# Shaping a minibinder against a HIT family Ap4A hydrolase

The target was a diadenosine tetraphosphate (Ap4A) hydrolase of the HIT family, from Actinomycetes. The site combined a patch rich in aromatic side chains, spread over strands, helices and loops, with a helical stretch carrying positively charged arginines.

The target sequence, possibly one domain of the full protein: MANTSGDDCWFCADDRGADAPPGGWLYEDEHWRAGHAPPQFGPAGLVVLESRRHVLDVSELDPAEAAGYGPVLGRLTGAVKGVTGAPRVYTWASAAHTPHLHVWVLPWTPDQPVGPAFLARTHRYACTAREAEETAAAVRAVLDGGPA

The starting design, a 94-residue minibinder: SILTLEEGIQAAAKEFAKDHSPEEVNENPDPEMPALQLMDILVDLLQESGNSLDHDDLFDMGFEITFDGNIIIFEWTDEDGEEHTVEVSWDDLN

Here is the predicted structure of the unmutated complex.
Amino acid sequence: MANTSGDDCWFCADDRGADAPPGGWLYEDEHWRAGHAPPQFGPAGLVVLESRRHVLDVSELDPAEAAGYGPVLGRLTGAVKGVTGAPRVYTWASAAHTPHLHVWVLPWTPDQPVGPAFLARTHRYACTAREAEETAAAVRAVLDGGPA
Amino acid sequence: SILTLEEGIQAAAKEFAKDHSPEEVNENPDPEMPALQLMDILVDLLQESGNSLDHDDLFDMGFEITFDGNIIIFEWTDEDGEEHTVEVSWDDLN
């Protein structure tokens, strides 16, 4: 298990510099933030929700963080679903390489496989940088203004 | 000829290295996605050779890929319960 302190954690950095999410953060509050993944990882609408505090998993959330988790994830997945038109949106979390809670939000369409193959093959549906930025802006607009 | 899992690992790492570098993957804020891509290459190469292992099989074996500096680490548990580790150096992949 890697060091669980926040001293050298990439997710703990306030400013990501060149590694900033495409189109900027699409969601931020006191406990959470979310950004579009790098375009090479998968389709437009692939998003990462991150805890601001350095915690390994949901079991380490304090009550305020835990109270916000479901509502934030629900709003985020709904926005991604609405913007992309994906009939399903999956979530996946792993701390194997980076021990800081982050949750992948993955739009799925019927032309993609299911199960482990879906996760392994998301890169085959890579988007362009422009598509990632435009999709991030659309998701942010939904989250900021609510559904039309 | 049919590739063994270990032969597939070597071939997949070489294919992966054509479009990736240790600097890129180690500085990647979330290396889980590159690891999934490498696993997909592995399955494709195995199946093209005639080895029937697929993503579900690798999942059942606990197959994991870790990027650790100048090496890529592949770990799994075989059907007899024995743990295996293969390390591939980026220097050997060019």

Each candidate made one change to the best design so far. All structures and all effects on binding were computed predictions, not measurements.

## Polar side chains on helix 3 and strand 1

The predicted outcome of D44P, in the binder's third helix, was a loss for binding. Asp44 had formed a salt bridge with the target's Arg124, and with proline there the binder could not be placed with confidence. Proline removes the charge and tends to disrupt helices, so either effect may have been responsible.

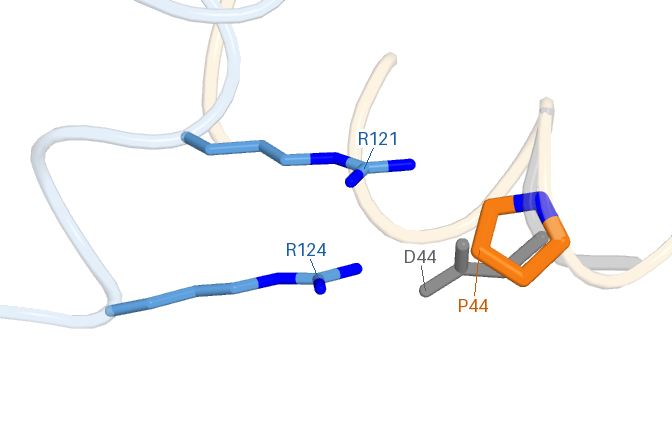
D44P laid onto the earlier pose, with the old side chain in gray, the new one in orange and the target's Arg121 and Arg124 in blue. Only one of the repeated predictions is pictured each time, with dashes for its possible hydrogen bonds; only those that persist from model to model count as bonds in the text.

The Q37E change, in the same helix, seemed to hurt predicted binding. Gln37 had rested against the target's His123, while the glutamate version had no reliable bound arrangement. The two side chains are nearly the same shape, which suggests that a negative charge was unwelcome here.

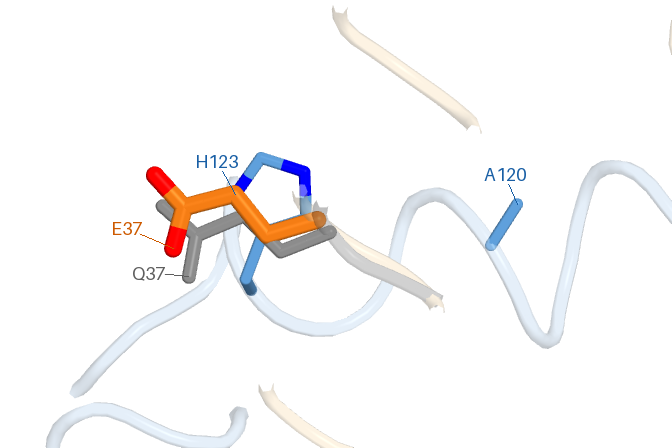
Q37E laid onto the earlier pose, beside the target's Ala120 and His123.

The thing to know about T66I, on the binder's first strand, is that it weakened the modelled interaction. Thr66 had touched the target's His97, which also hydrogen bonded to the backbone of the binder's Ile65. Isoleucine may have disturbed that arrangement, but the complex was too uncertain to tell. The starting design stayed in place.

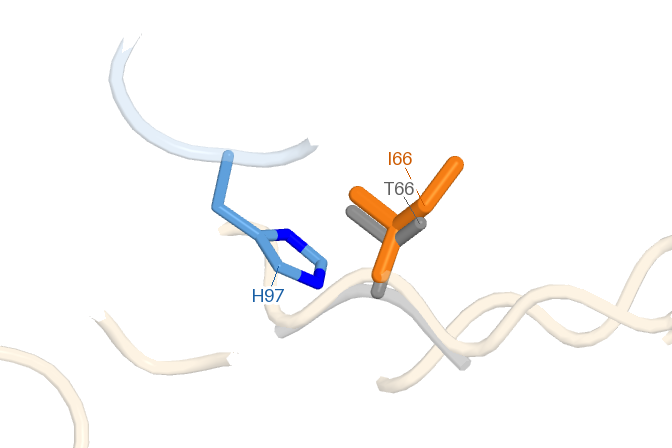
T66I with the target's His97.

## Packing along helices 3 and 4

As for P34Y, in helix 3, the binder ended up with far better predicted binding. Tyr34 lay against the target's Phe41, as Pro34 had, while the binder's Asp56 and Thr66 lost contact with the target's Pro116 and His97, respectively. A longer side chain may have covered Phe41 better, or removing proline may have relaxed the helix. The change was kept.

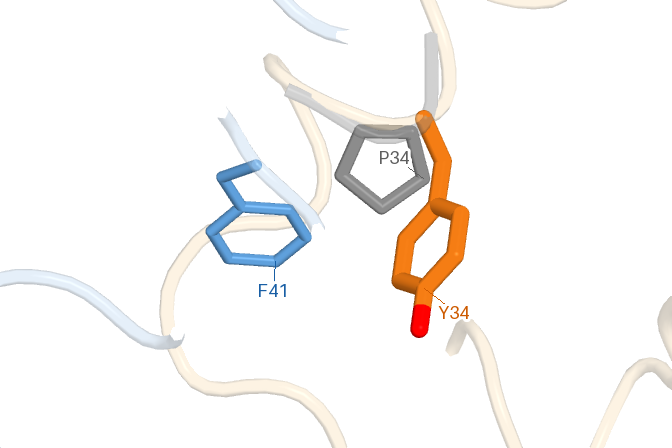
P34Y with the target's Phe41.

Applied to this new design, Q37I was predicted to be beneficial for binding. Isoleucine took over glutamine's contact with the target's His123. A nonpolar side chain can cover a ring without the cost of stripping water from a polar group, which would also fit the earlier setback with glutamate. Ile37 was carried forward alongside Tyr34.

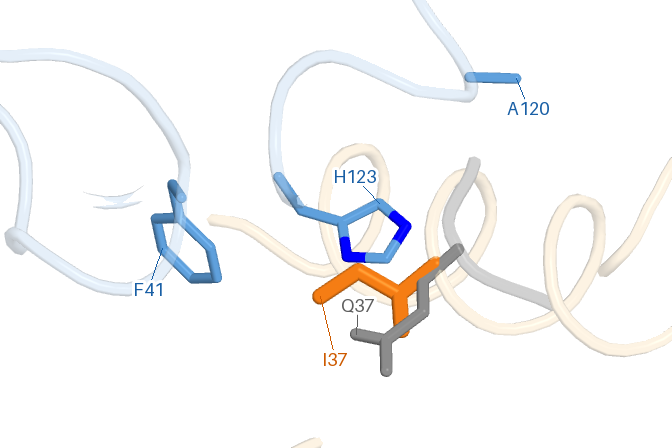
Q37I with the target's Phe41, Ala120 and His123.

Against the best design so far, H55Y in helix 4 came out weaker in predicted binding. His55 had sat on the target's Pro116, Ala117 and Ala120. Tyrosine kept those contacts and added packing and a hydrogen bond with the target's Arg121, while the binder's Asp30 gained a hydrogen bond to the target's His102. These gains did not explain the loss, and histidine stayed.

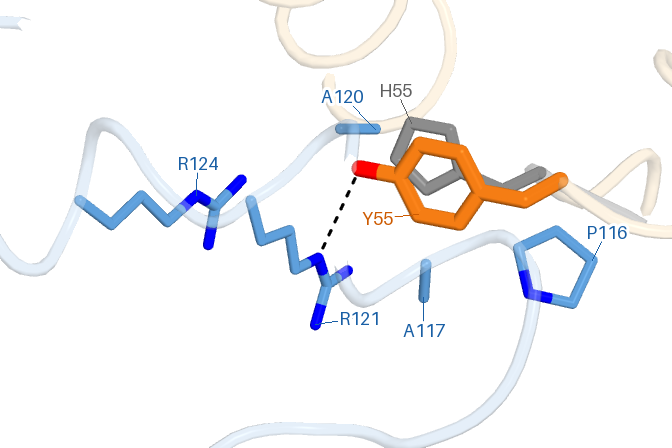
H55Y with the target's Pro116, Ala117, Ala120, Arg121 and Arg124.

The computed outcome of L36I, in helix 3, was a large loss for engagement of the target. Both isomers touched the target's Trp92, Leu119 and Ala120, but contacts shifted elsewhere. Despite some gains, the binder's Glu32 lost a hydrogen bond to the target's Trp104, and its His55 left the target's Pro116 and Ala117. Isoleucine branches closer to the backbone and may have changed how the helix seated. Leu36 was retained.

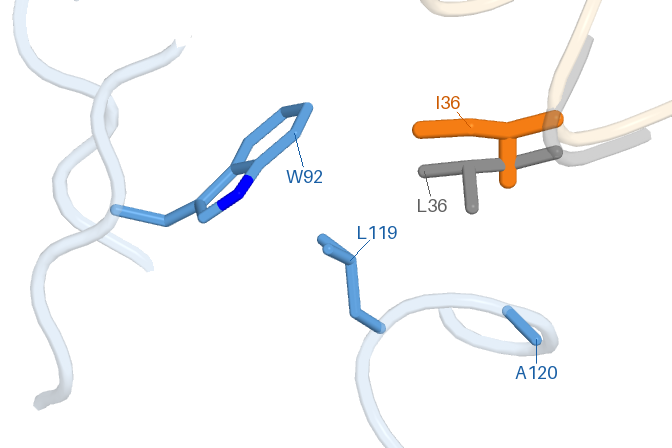
L36I with the target's Trp92, Leu119 and Ala120.

## Strand 2

The E75T change seemed to do nothing much to predicted binding. Neither glutamate nor threonine made lasting contact with the target from this second strand, which probably explains the indifference. The change was not kept.

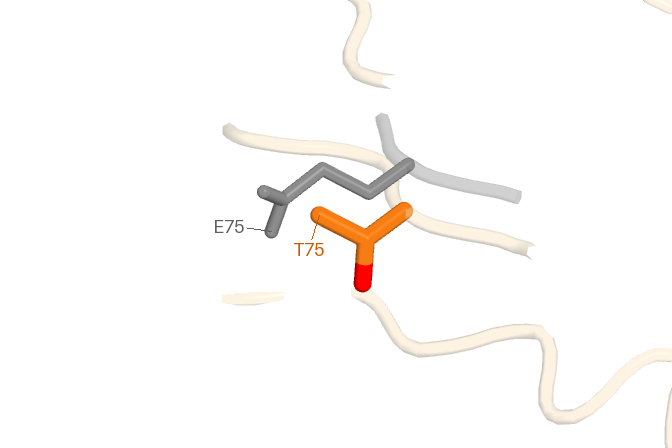
E75T, with no target residue near enough to be drawn.

## Around the aromatic patch

The thing to know about D30F, in the loop before helix 3, is that it greatly strengthened the modelled interaction. In the best design so far, Asp30 had touched the target's Phe41 and Trp104. Phenylalanine kept these and also reached Trp10, Phe11, Pro38, Val48 and His102 on the target, while the binder's Glu32 gained contact with the target's His97.

The likely reason is that a largely hydrophobic pocket now held a ring that filled it, in place of a small charged group that is costly to bury. Phe30 joined Tyr34 and Ile37.

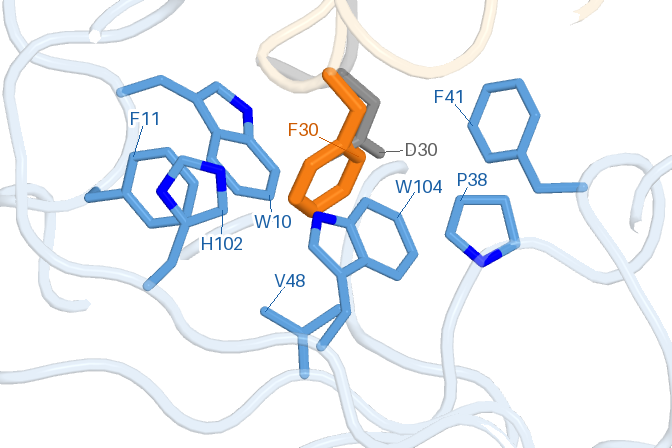
D30F with the target's Trp10, Phe11, Pro38, Phe41, Val48, His102 and Trp104.

As for E32L, near the start of helix 3, the binder was expected to bind far worse. Glu32 had nestled against the target's Trp92, Ser94, His97 and Trp104, hydrogen bonding to His102 and Trp104. Leucine kept only the contacts with Trp92 and His97. Histidine and tryptophan rings carry nitrogens that can donate hydrogen bonds, and here they apparently needed an acceptor. Glutamate stayed.

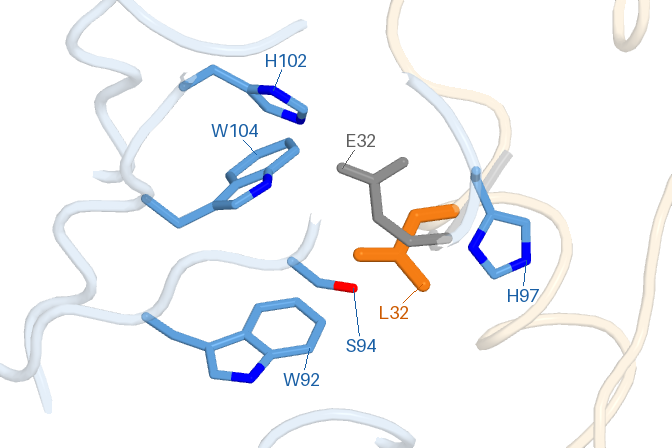
E32L with the target's Trp92, Ser94, His97, His102 and Trp104.

Applied to the binder's loop, F30Y was predicted to be roughly neutral for binding. Tyrosine met the same target residues as phenylalanine, apart from Trp10. The shared ring seemed to do the work, with no clear benefit from the hydroxyl, and Phe30 remained.

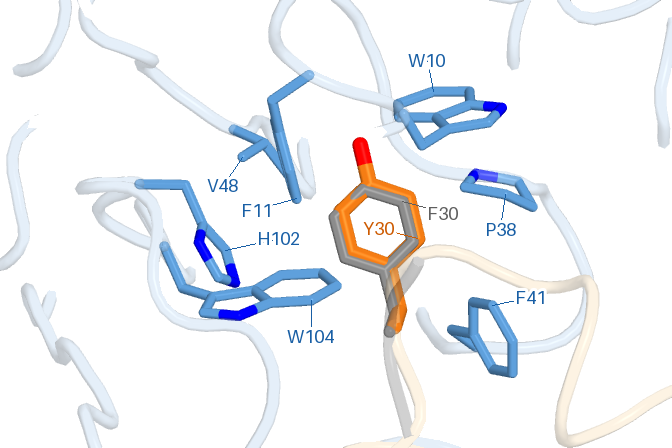
F30Y with the target's Trp10, Phe11, Pro38, Phe41, Val48, His102 and Trp104.

Compared with the best design so far, M33I in helix 3 gave weaker predicted binding. Both side chains lay against the target's Phe41 and Trp104, so the contacts offered no explanation. Perhaps flexible, unbranched methionine fitted those rings more closely. The change was dropped.

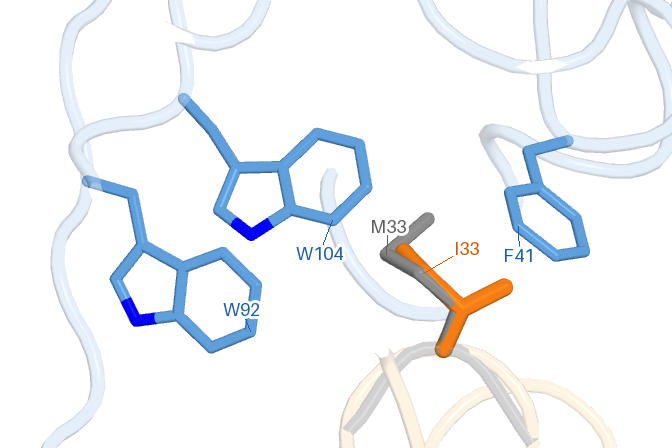
M33I with the target's Phe41, Trp92 and Trp104.

The predicted outcome of E32W was a large loss for binding. Tryptophan touched the target's Trp92, His97, Trp104 and Leu119, but gave up glutamate's hydrogen bonds, and the binder's Leu36 lost contact with Trp92. Crowding may have contributed, although the missing hydrogen bonds were the common thread with leucine at this position. Glu32 again stayed.

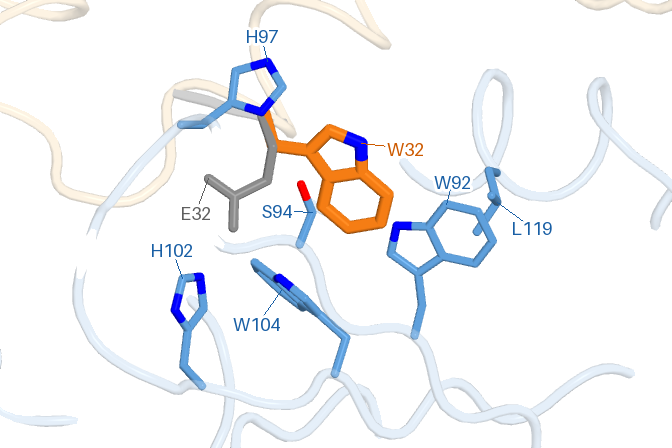
E32W with the target's Trp92, Ser94, His97, His102, Trp104 and Leu119.

The P29M change, in the binder's loop, seemed to make little difference to modelled binding. Like proline, methionine touched the target's Trp10 and Phe11 and made a backbone hydrogen bond to its Thr98. It also reached the target's Arg16, without evident benefit, and was not adopted.

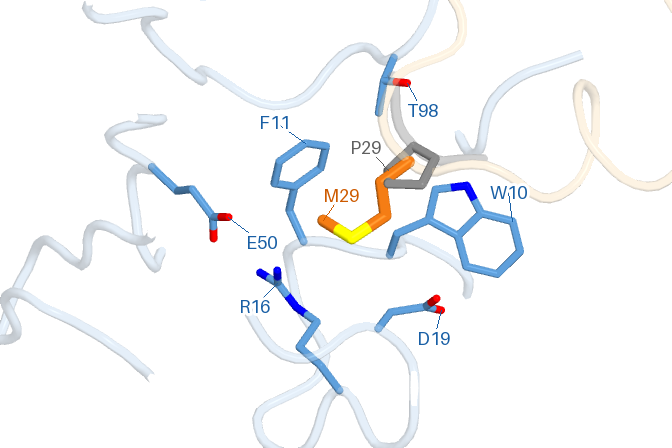
P29M with the target's Trp10, Phe11, Arg16, Asp19, Glu50 and Thr98.

## The target-facing sides of helices 3 and 4

The thing to know about H55E is that it left the predicted interaction about where it was. Glutamate still touched the target's Pro116 and Ala117, lost Ala120 and formed a salt bridge with Arg121. Meanwhile, the binder's Asp40 lost its own bridge to that arginine and its contact with Ala120. One salt bridge appeared to have been traded for another, and His55 remained.

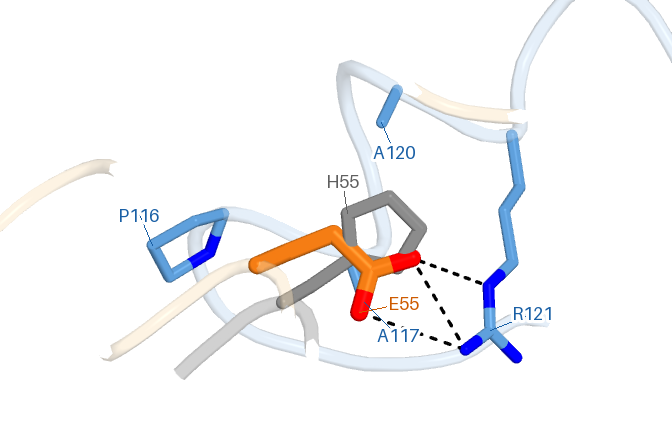
H55E with the target's Pro116, Ala117, Ala120 and Arg121.

As for D40N, in helix 3, the binder ended up binding worse in the prediction. Asp40 had formed salt bridges with the target's Arg121 and Arg124 and a hydrogen bond with its His123. Asparagine lost these, though it still touched Ala120 and His123 and hydrogen bonded to Arg121. The binder's Asp44 picked up a bridge to Arg121, apparently too little to replace the charge at position 40. Aspartate was retained.

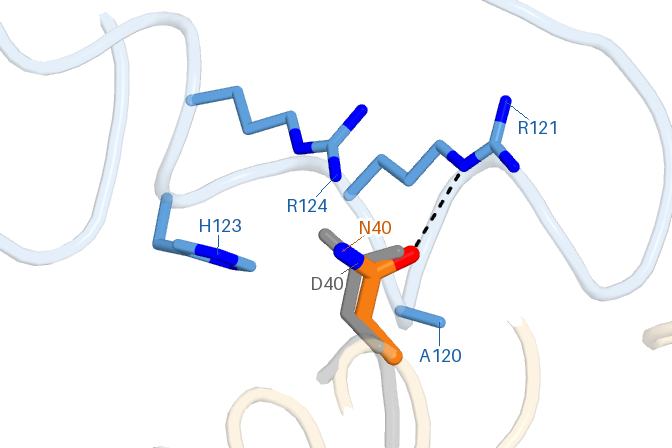
D40N with the target's Ala120, Arg121, His123 and Arg124.

Applied to the same helix, Y34R was predicted to be about neutral for binding. Arginine leaned on the target's Phe41 as tyrosine had, although the binder's Pro29 lost its contact with the target's Phe11 and its backbone hydrogen bond to Thr98. This suggests that the earlier gain at position 34 came from a longer side chain or the removal of proline, and did not require a ring. Tyr34 stayed.

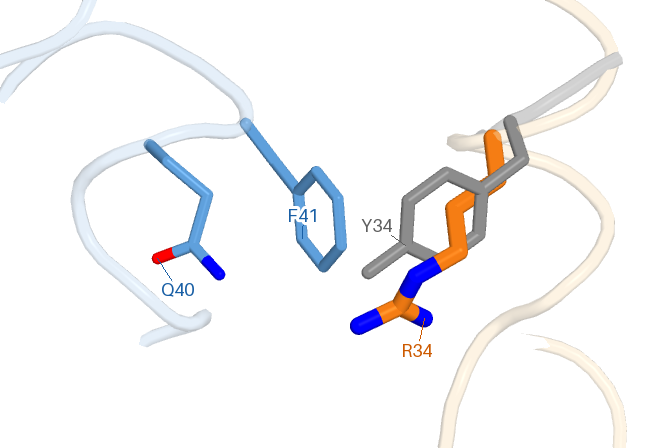
Y34R with the target's Gln40 and Phe41.

## The whole interface

The best design overall carried P34Y, Q37I and D30F. It was predicted to bind far better than the starting design, and its interface was modelled with confidence.

Its sequence: SILTLEEGIQAAAKEFAKDHSPEEVNENPFPEMYALILMDILVDLLQESGNSLDHDDLFDMGFEITFDGNIIIFEWTDEDGEEHTVEVSWDDLN

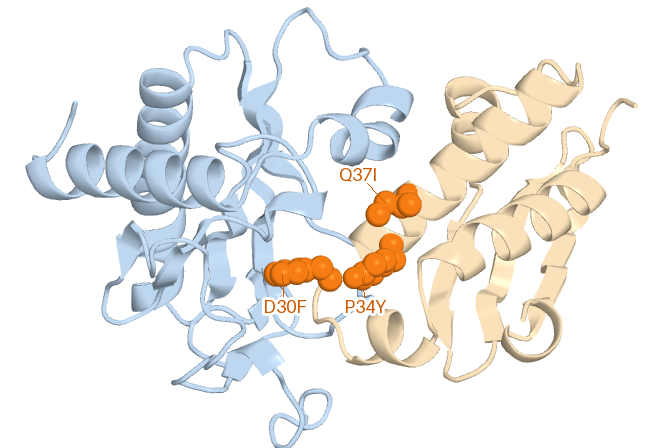
The final complex, with the target in pale blue, the binder in pale orange and the side chains that differ from the start as orange spheres.

At the target's aromatic patch, the predictions favored phenylalanine or tyrosine at binder position 30, filling the pocket around the target's Phe41 and Trp104. Close by, they favored glutamate at 32, hydrogen bonding to the target's His102 and Trp104. Along the rest of binder helix 3, they preferred methionine at 33, a long side chain such as tyrosine or arginine at 34, leucine at 36 and nonpolar isoleucine at 37, followed by aspartates at 40 and 44 facing the target's arginines. Binder positions 29 and 75 tolerated the alternatives tried, and 55 accepted histidine or glutamate.

On the binder, the predictions argued against proline at 34 or 44, a negative charge at 37, loss of the charge at 40, tyrosine at 55 and isoleucine at 33 or 66. The heaviest predicted penalties came from replacing Glu32 with a hydrophobic side chain and from swapping Leu36 for isoleucine, however conservative that exchange looked.